# A nanobody against MGME1 from Nostoc

The surface that this nanobody covered on MGME1 from Nostoc was mostly helical, bordered by loops and short stretches of strand, with aromatic and aliphatic side chains lying among charged ones. The structures were models, and whether a mutation strengthened, weakened or maintained binding was decided by calculation, not experiment.

Target: MCPEASRPYWESIQPVLEQIDTVRLVEGSVFHHDLSYSGKVDCIASYQGIPCICEWKTADKPKGSIEHLYEHPLQLTAYIGAANEYYRDYGIQLKHALLVVAIPEMPAEVFWFESTVIKDYWEQWEKRVAEYWQRRSVWG

Starting nanobody: QVQLQESGGGLVQPGGSLRLSCAASGDTIGFYYVGWYRQSPGKQRELVATISADGRIKHVYSVKGRFTISRENAKNAWYLQMNSLKPEDTGVYYCHARDIFNDESWGQGTQVTVSS

The predicted pose of the binder on its target:
């Protein structure tokens, strides 16, 4: 993508980026050893002083609501669980997630996930992972 | 926030058995990483056993084959069956739970004394 084509997206997220500090990880691997899954996070940083997983997306128009994010909230929650387990000894403890949707010629759409919401998604994620491994263990 | 209460400790002779119970309240334990720790006189608190949400168990080597951890999510509880007890197993036993955020909850402890 050429710089000119990406500039409206960059301008869209700029005000949000000004509120991010304490970057701990960029494009880093996370693992959950006990549940046997892994992933790669866009960023671990602080948003308005609160540590979180940060993920950036682009869209042509606002998503409008959390329902239109489909599997992203579940994925962000899985990353929180993995990051907390994998980086436990490095002082990382995450309870929140930030999803920023860059939209051309508009301010970015910001989804902030409170810890209670993350806990609810975690229960869904653990069930999905447990069902996956139960299916595989039937052959043993 | 989950609150934890141990029970089942006591005085037992070497070679005997005890069953510790941990009852949880304030939250469900189905997806918590749960376990037991102990603190012997003059020593630091140490891990004894853990059991994951899907039933995977880890033990410290010194109790392998003698202690069995189990969980009963319907009763919001988990257990430590201790067999072939030795004087070196004497200590205060704590149940422990850890959530997705690495927030830890501890019971107040139950005394286990193994002596003749």
């Amino acid at each position: 993508m050429c710089p000119e084509a990406s500039r409206p997206y960059w301008e869209s997220i700029q005000p949000v980026l000004e509120q991010i500090d304490t970057v701990r990880l960029v494009e880093g691997s996370v693992f959950h050893h006990d549940l046997s899954y892994s992933g790669k996070v866009d960023c671990i940083a602080s948003y308005q002083g609160i540590p979180c997983i940060c993920e950036w997306k682009t869209a042509d128009k606002p998503k409008g609501s959390i329902e239109h994010l489909y599997e992203h909230p579940l994925q962000l929650t899985a990353y929180i669980g993995a990051a907390n387990e994998y980086y436990r000894d490095y002082g990382i403890q995450l309870k929140h997630a930030l999803l920023v949707v860059a939209i051309p010629e508009m301010p970015a759409e910001v989804f902030w996930f409170e810890s209670t919401v993350i806990k609810d998604y975690w229960e869904q994620w653990e069930k999905r992972v447990a069902e996956y491994w139960q299916r595989r263990s039937v052959w043993g | 926030q989950v609150q934890l209460q141990e029970s089942g400790g006591g005085l037992v002779q070497p070679g005997g058995s005890l069953r510790l119970s941990c009852a949880a309240s304030g939250d469900t334990i189905g997806f918590y990483y749960v376990g037991w720790y102990r603190q012997s006189p003059g020593k630091q608190r140490e891990l004894v056993a853990t059991i994951s949400a899907d039933g995977r168990i880890k033990h410290v080597y010194s109790v392998k084959g003698r202690f069995t951890i189990s969980r009963e999510n319907a009763k919001n509880a988990w257990y430590l069956q201790m067999n072939s007890l030795k004087p070196e197993d004497t200590g205060v036993y704590y149940c422990h739970a850890r959530d997705i955020f690495n927030d830890e909850s501890w019971g107040q402890g139950t005394q286990v004394t193994v002596s003749s």

Numbering runs sequentially along each chain and follows no antibody scheme. Every mutation was in the nanobody, and each round began from the baseline, the best design up to then.

## The CDR3 tip and the CDR2 edge

The first round put lysine in place of Arg56, valine in place of Ile100 and tyrosine in place of Phe101, and predicted affinity was far lower. Arg56 had hydrogen-bonded to the backbone of target Asp34. In CDR3, Ile100 had rested against target Gly81 and Trp122, and Phe101 among target Ile80, Lys95, Ser115 and Ile118. A hydroxyl might sit poorly in that largely nonpolar site, but the variant could not be placed reliably.

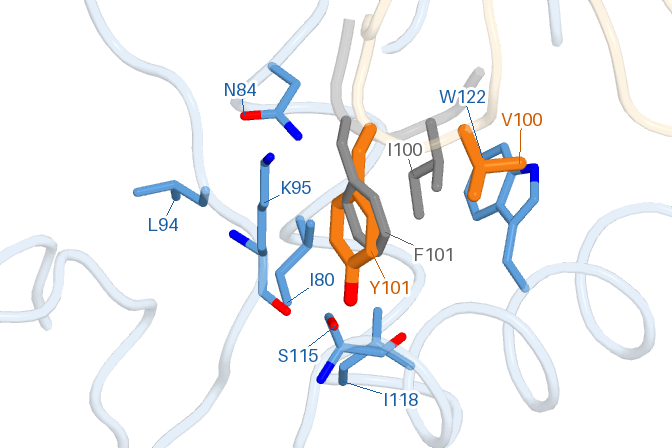
Tyr101 and Val100, laid onto the earlier design's pose near target Ile80, Ile118 and Trp122, with old side chains gray, new ones orange and target residues blue. Throughout, dashed lines are the polar contacts of just the one model drawn; the text follows the consensus of the predictions, so the two can differ.

Lysine in place of Arg56, now with isoleucine in place of Asp103, also scored far below the baseline. No dependable complex emerged. Isoleucine could reproduce neither Asp103's salt bridge to target Lys95 nor its hydrogen bond to target Gln93, and lysine offers fewer hydrogen-bond donors than arginine.

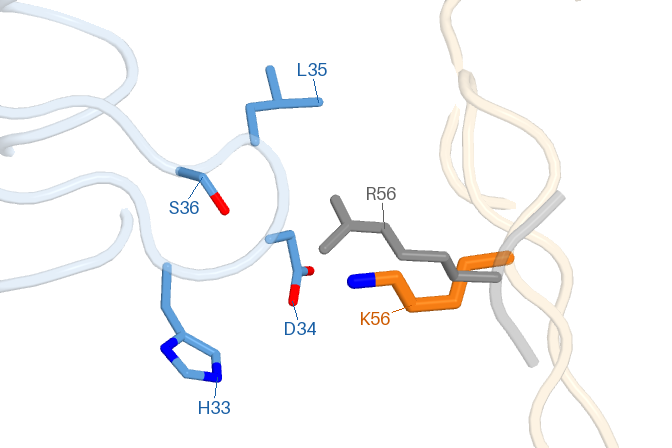
Lysine in place of Arg56, beside target His33, Asp34, Leu35 and Ser36.

Aspartate in place of Phe31, with histidine in place of both Arg56 and Asn102, was predicted to impair binding. The pose was uncertain. Phe31 had lain against target Glu123 and Glu126, which might repel an aspartate, while Asn102 had hydrogen-bonded to the backbone of target Asn84.

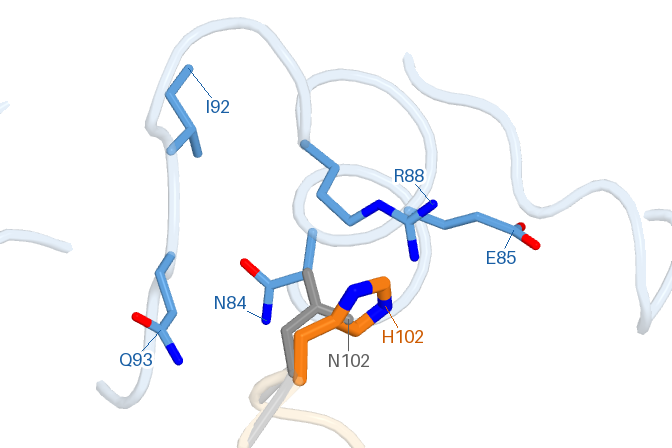
Histidine in place of Asn102, near target Asn84, Glu85 and Arg88.

The modelled interaction got much weaker with tyrosine in place of Arg56, histidine in place of Ile100 and glutamine in place of Asn102. Again there was no trustworthy pose. Every variant so far had lost Arg56, which suggested that it mattered, although it had never been changed alone.

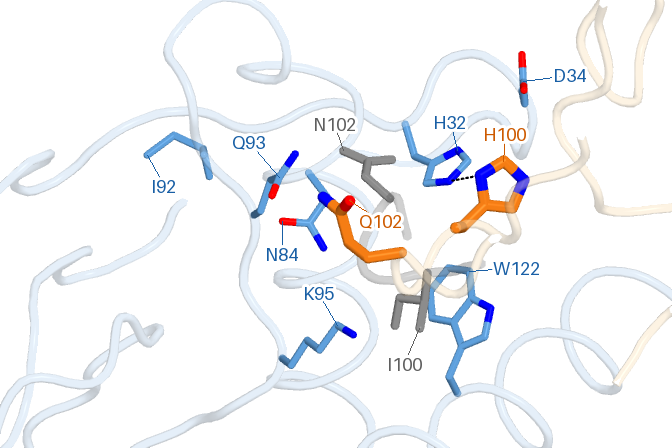
His100 and Gln102, with target Asn84, Gln93 and Trp122.

Isoleucine in place of Asp54 was predicted to improve binding, and it entered the baseline. The aspartate had made no lasting contact, whereas isoleucine reached target Leu35 and, in subsequent models, Val129, Ala130 and Trp133. Covering this nonpolar patch with a hydrocarbon side chain probably explained the gain.

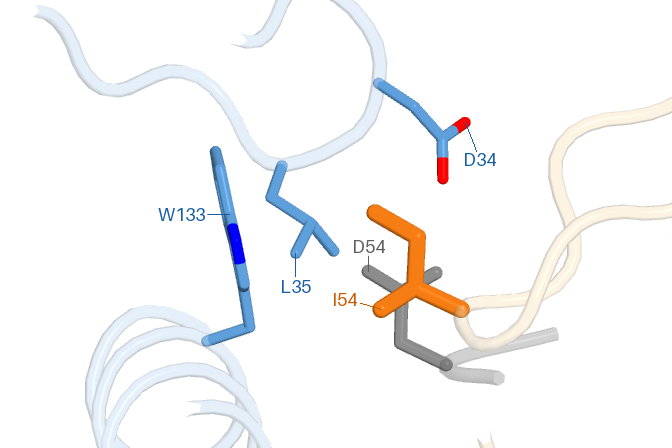
Isoleucine in place of Asp54, near target Leu35 and Trp133.

## Around the target's Trp122

With tyrosine in place of Arg98 and leucine in place of Ile100, predicted affinity was about the same, and the baseline stayed. Tyrosine removed a positive charge near target Arg88 but only grazed that residue. Leucine kept the backbone hydrogen bond to target Asn84 and the contact with Trp122, though not with Gly81. Arg56 also stopped leaning on target Asp34, so small gains and losses may have cancelled.

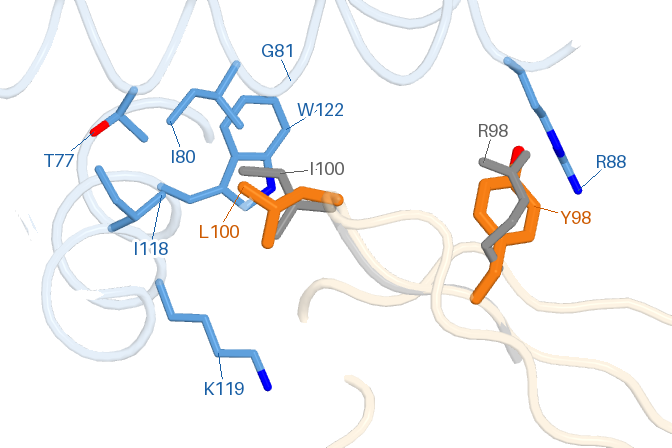
Leu100 and Tyr98, with target Gly81, Arg88 and Trp122.

A variant with lysine in place of Ser52, tryptophan in place of Ile100 and aspartate in place of Phe101 was predicted to bind far worse. Its position on the target was unresolved. Ser52 had had no steady partner, but tryptophan may have crowded target Trp122, and aspartate would have put a charge where a ring had met target Ile118.

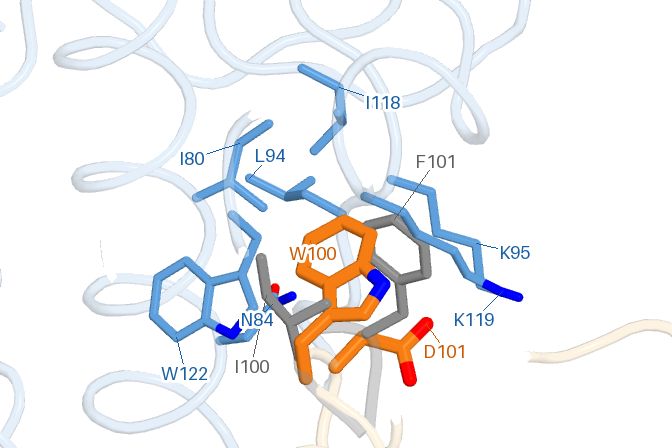
Trp100 and Asp101, among target Ile80, Ile118 and Trp122.

Valine in place of Ile29, arginine in place of Tyr33 and valine in place of Ile100 together scored above the baseline, and all were carried forward. Val29 met target Lys119, where isoleucine had found no regular contact. Arg33 only brushed target Asp34, giving up tyrosine's contacts with it and with target His32, but the nanobody's Tyr32 now settled against both and against Leu35. Val100 still held target Asn84 and Trp122. The credit could not be divided, though valine at 100 alone seemed unlikely to explain the first round.

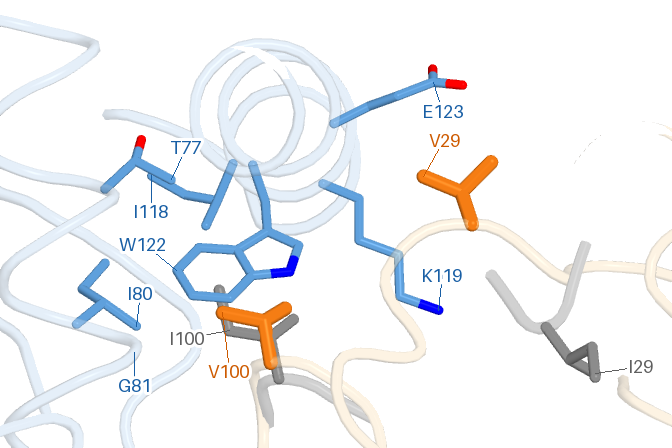
Val100 and Val29, near target Lys119, Trp122 and Glu123.

Predicted affinity was far lower with leucine in place of Phe31, proline in place of Arg98 and tyrosine in place of Phe101. Position 31 hardly reached the target either way. Tyr101 hydrogen-bonded to the backbone of target Ser115 but lost phenylalanine's contacts with Ile80, Ile118 and Lys119, perhaps displaced by its hydroxyl. Proline made no stable contact and may have distorted CDR3. The salt bridge from nanobody Lys58 to target Asp34 also disappeared.

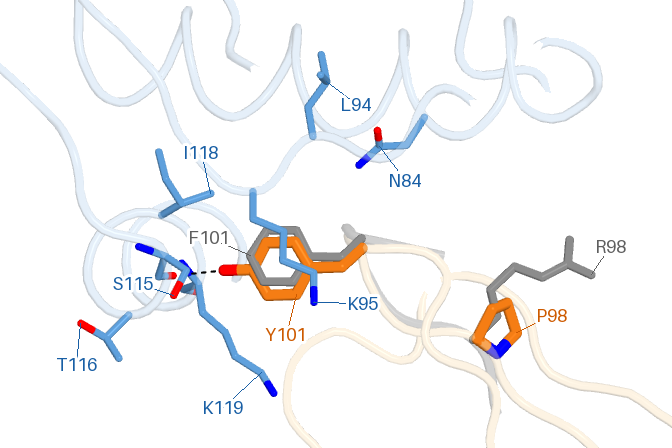
Tyr101 and Pro98, with target Lys95, Ser115 and Ile118.

## CDR1 and its neighbours

Histidine in place of Tyr32, threonine in place of Ile54 and lysine in place of Asp99 were predicted to impair binding severely. No credible pose was found. Tyr32 had spanned target His32, Asp34, Leu35, Glu85 and Trp122, Ile54 had covered the nonpolar patch, and Asp99 had formed a salt bridge with target Lys119. Any of these could have suffered.

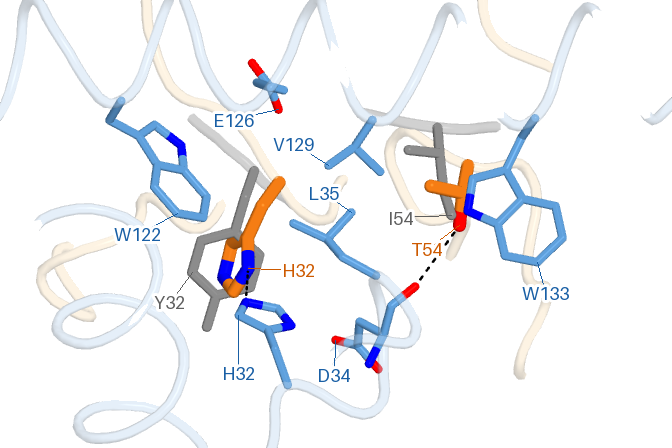
Thr54 and His32 of the nanobody, near target Leu35, Trp122 and Trp133.

Leucine in place of Phe31, by itself, scored level with the baseline and was not kept. Both side chains merely skimmed target Glu126. This pointed to Pro98 or Tyr101 as the trouble in the earlier variant containing Leu31.

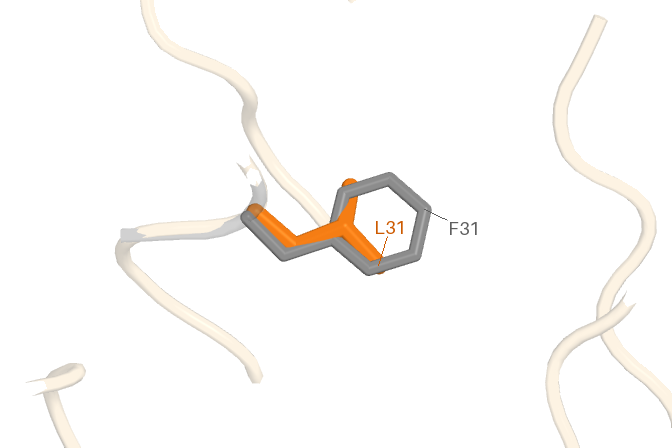
Leucine in place of Phe31, with no target residue close enough to draw.

The modelled interaction got weaker with histidine in place of Val29, tyrosine in place of Phe31 and phenylalanine in place of Tyr32. His29 added a hydrogen bond to target Asp120 and a contact with Glu123, while Tyr31 stayed peripheral. Phe32 gained a backbone hydrogen bond to target Glu126 but lost Leu35 and Glu85, hinting that tyrosine's hydroxyl helped seat the ring.

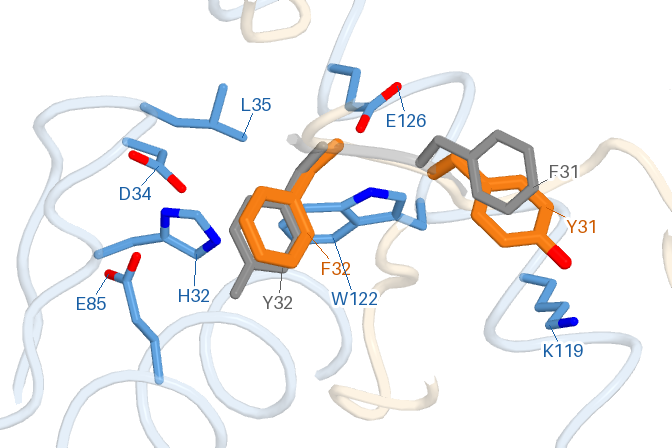
Phe32 and Tyr31, with target Leu35, Glu85, Trp122 and Glu126.

Alanine in place of Val29 and lysine in place of Tyr32 gave a design predicted to bind worse. Alanine still touched target Lys119, but of tyrosine's partners lysine retained only Trp122. Nanobody Ser52 and Lys58 also let go of target Asp34, although Arg56 regained its bond to that backbone. A flexible chain was probably a poor substitute for the broad ring.

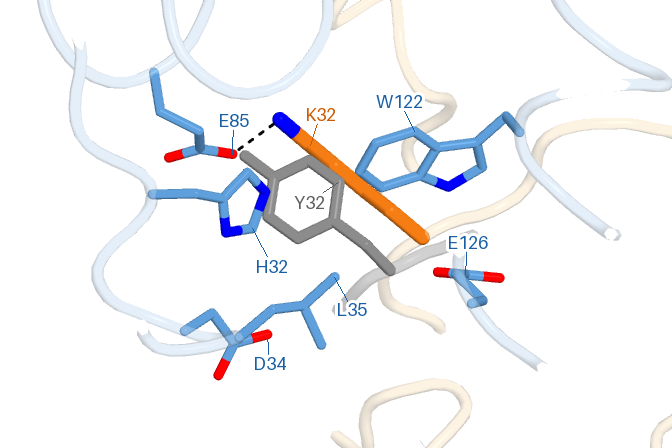
Lysine in place of Tyr32, near target His32, Asp34, Leu35 and Trp122.

Methionine in place of Gly30, arginine in place of Phe31 and histidine in place of Ala53 scored far below the baseline. The new contacts looked attractive: Met30 lay against target Glu126, Arg31 formed salt bridges with Asp120 and Glu123, and His53 hydrogen-bonded to Glu126. However, nanobody Asp27 and Val29 lost target Lys119, and Tyr32 lost target His32. The added bulk may have pushed CDR1 out of position.

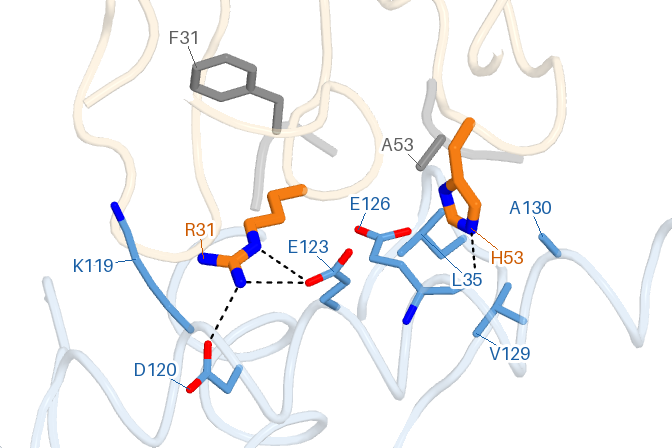
His53 and Arg31, with target Asp120, Glu123 and Glu126.

Predicted affinity was lower with tryptophan in place of Phe31 and alanine in place of Arg98. The larger ring gained nothing beyond the same glancing contact with target Glu126, and alanine removed the like charge beside target Arg88. The contacts did not explain the loss.

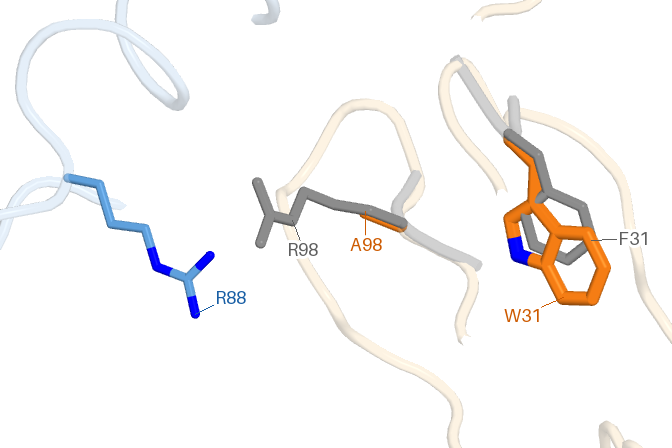
Trp31 and Ala98, with target Arg88.

Proline in place of Phe31 was predicted to impair binding. Its marginal contact with target Glu126 was unchanged. Since leucine had been tolerated, the cost may have come from proline's constraint on the CDR1 backbone.

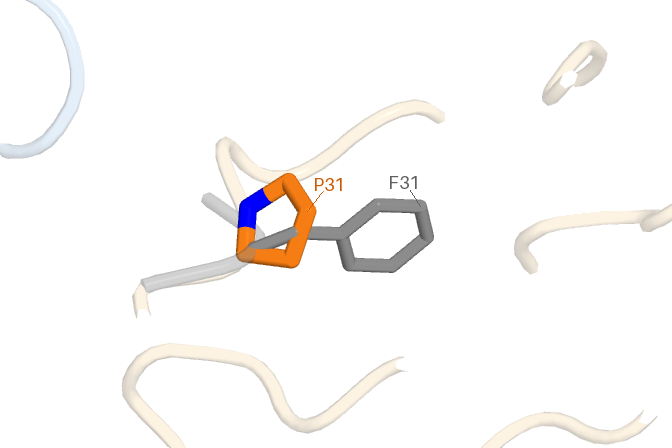
Proline in place of Phe31, with no target residue near enough to show.

## Beside the target's Arg88 and Lys119

The modelled interaction got stronger with threonine in place of Ser52 and aspartate in place of Asn102, and both joined the baseline. Asp102 traded a hydrogen bond to the backbone of target Asn84 for a salt bridge with Arg88. Thr52 stayed against target Asp34 without serine's hydrogen bond, and Lys58 lost its salt bridge there. Nanobody Tyr32 gained a hydrogen bond to target Arg88, and the Gly30 backbone another to Trp122. The new charge pair was a plausible cause, but neither mutation was tested alone.

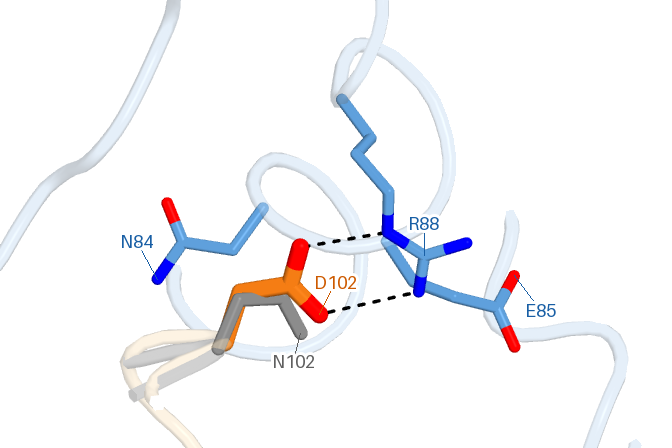
Aspartate in place of Asn102, near target Asn84, Glu85 and Arg88.

With arginine in place of Asp99, the nanobody was predicted to bind far worse, and its pose became unreliable. The mutation set a positive charge where aspartate had paired with target Lys119. Repulsion replacing attraction would fit both this result and the earlier variant with Lys99.

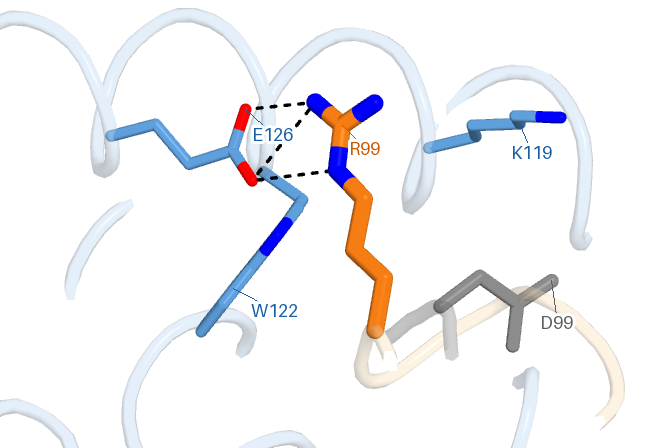
Arginine in place of Asp99, near target Lys119, Trp122 and Glu126.

## The whole interface

The best design carried Val29, Arg33, Thr52, Ile54, Val100 and Asp102. Its predicted affinity was far higher than the starting nanobody's, and its interface was modelled with confidence.

Final nanobody: QVQLQESGGGLVQPGGSLRLSCAASGDTVGFYRVGWYRQSPGKQRELVATITAIGRIKHVYSVKGRFTISRENAKNAWYLQMNSLKPEDTGVYYCHARDVFDDESWGQGTQVTVSS

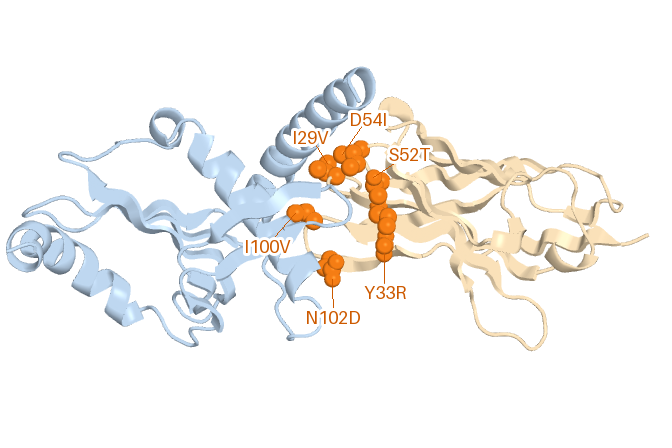
The whole final complex, target pale blue and nanobody pale orange, with side chains that differ from the start as orange spheres.

The predictions favored hydrophobic contacts framed by complementary charges. In the nanobody, that meant isoleucine at 54 over the target's Leu35 and Trp133, a modest aliphatic residue at 100 against Trp122, phenylalanine at 101 by Ile80 and Ile118, and tyrosine at 32 between the Asp34 loop and Trp122. Acidic side chains faced the target's basic ones: Asp27 and Asp99 at Lys119, Asp102 at Arg88, and Asp103 at Lys95. Nanobody Arg33 ended up paired with target Asp34, and Arg56 bonded to target His33 and Ser36.

The clearest things to avoid, in these models, were a positive charge at 99 and proline at 31. Less certainly, because the mutations came in groups, the predictions disfavored replacing Arg56 or Tyr32, polar groups at 101, aromatic rings at 100, and bulk at 30 and 53 that bought new contacts at the expense of established ones.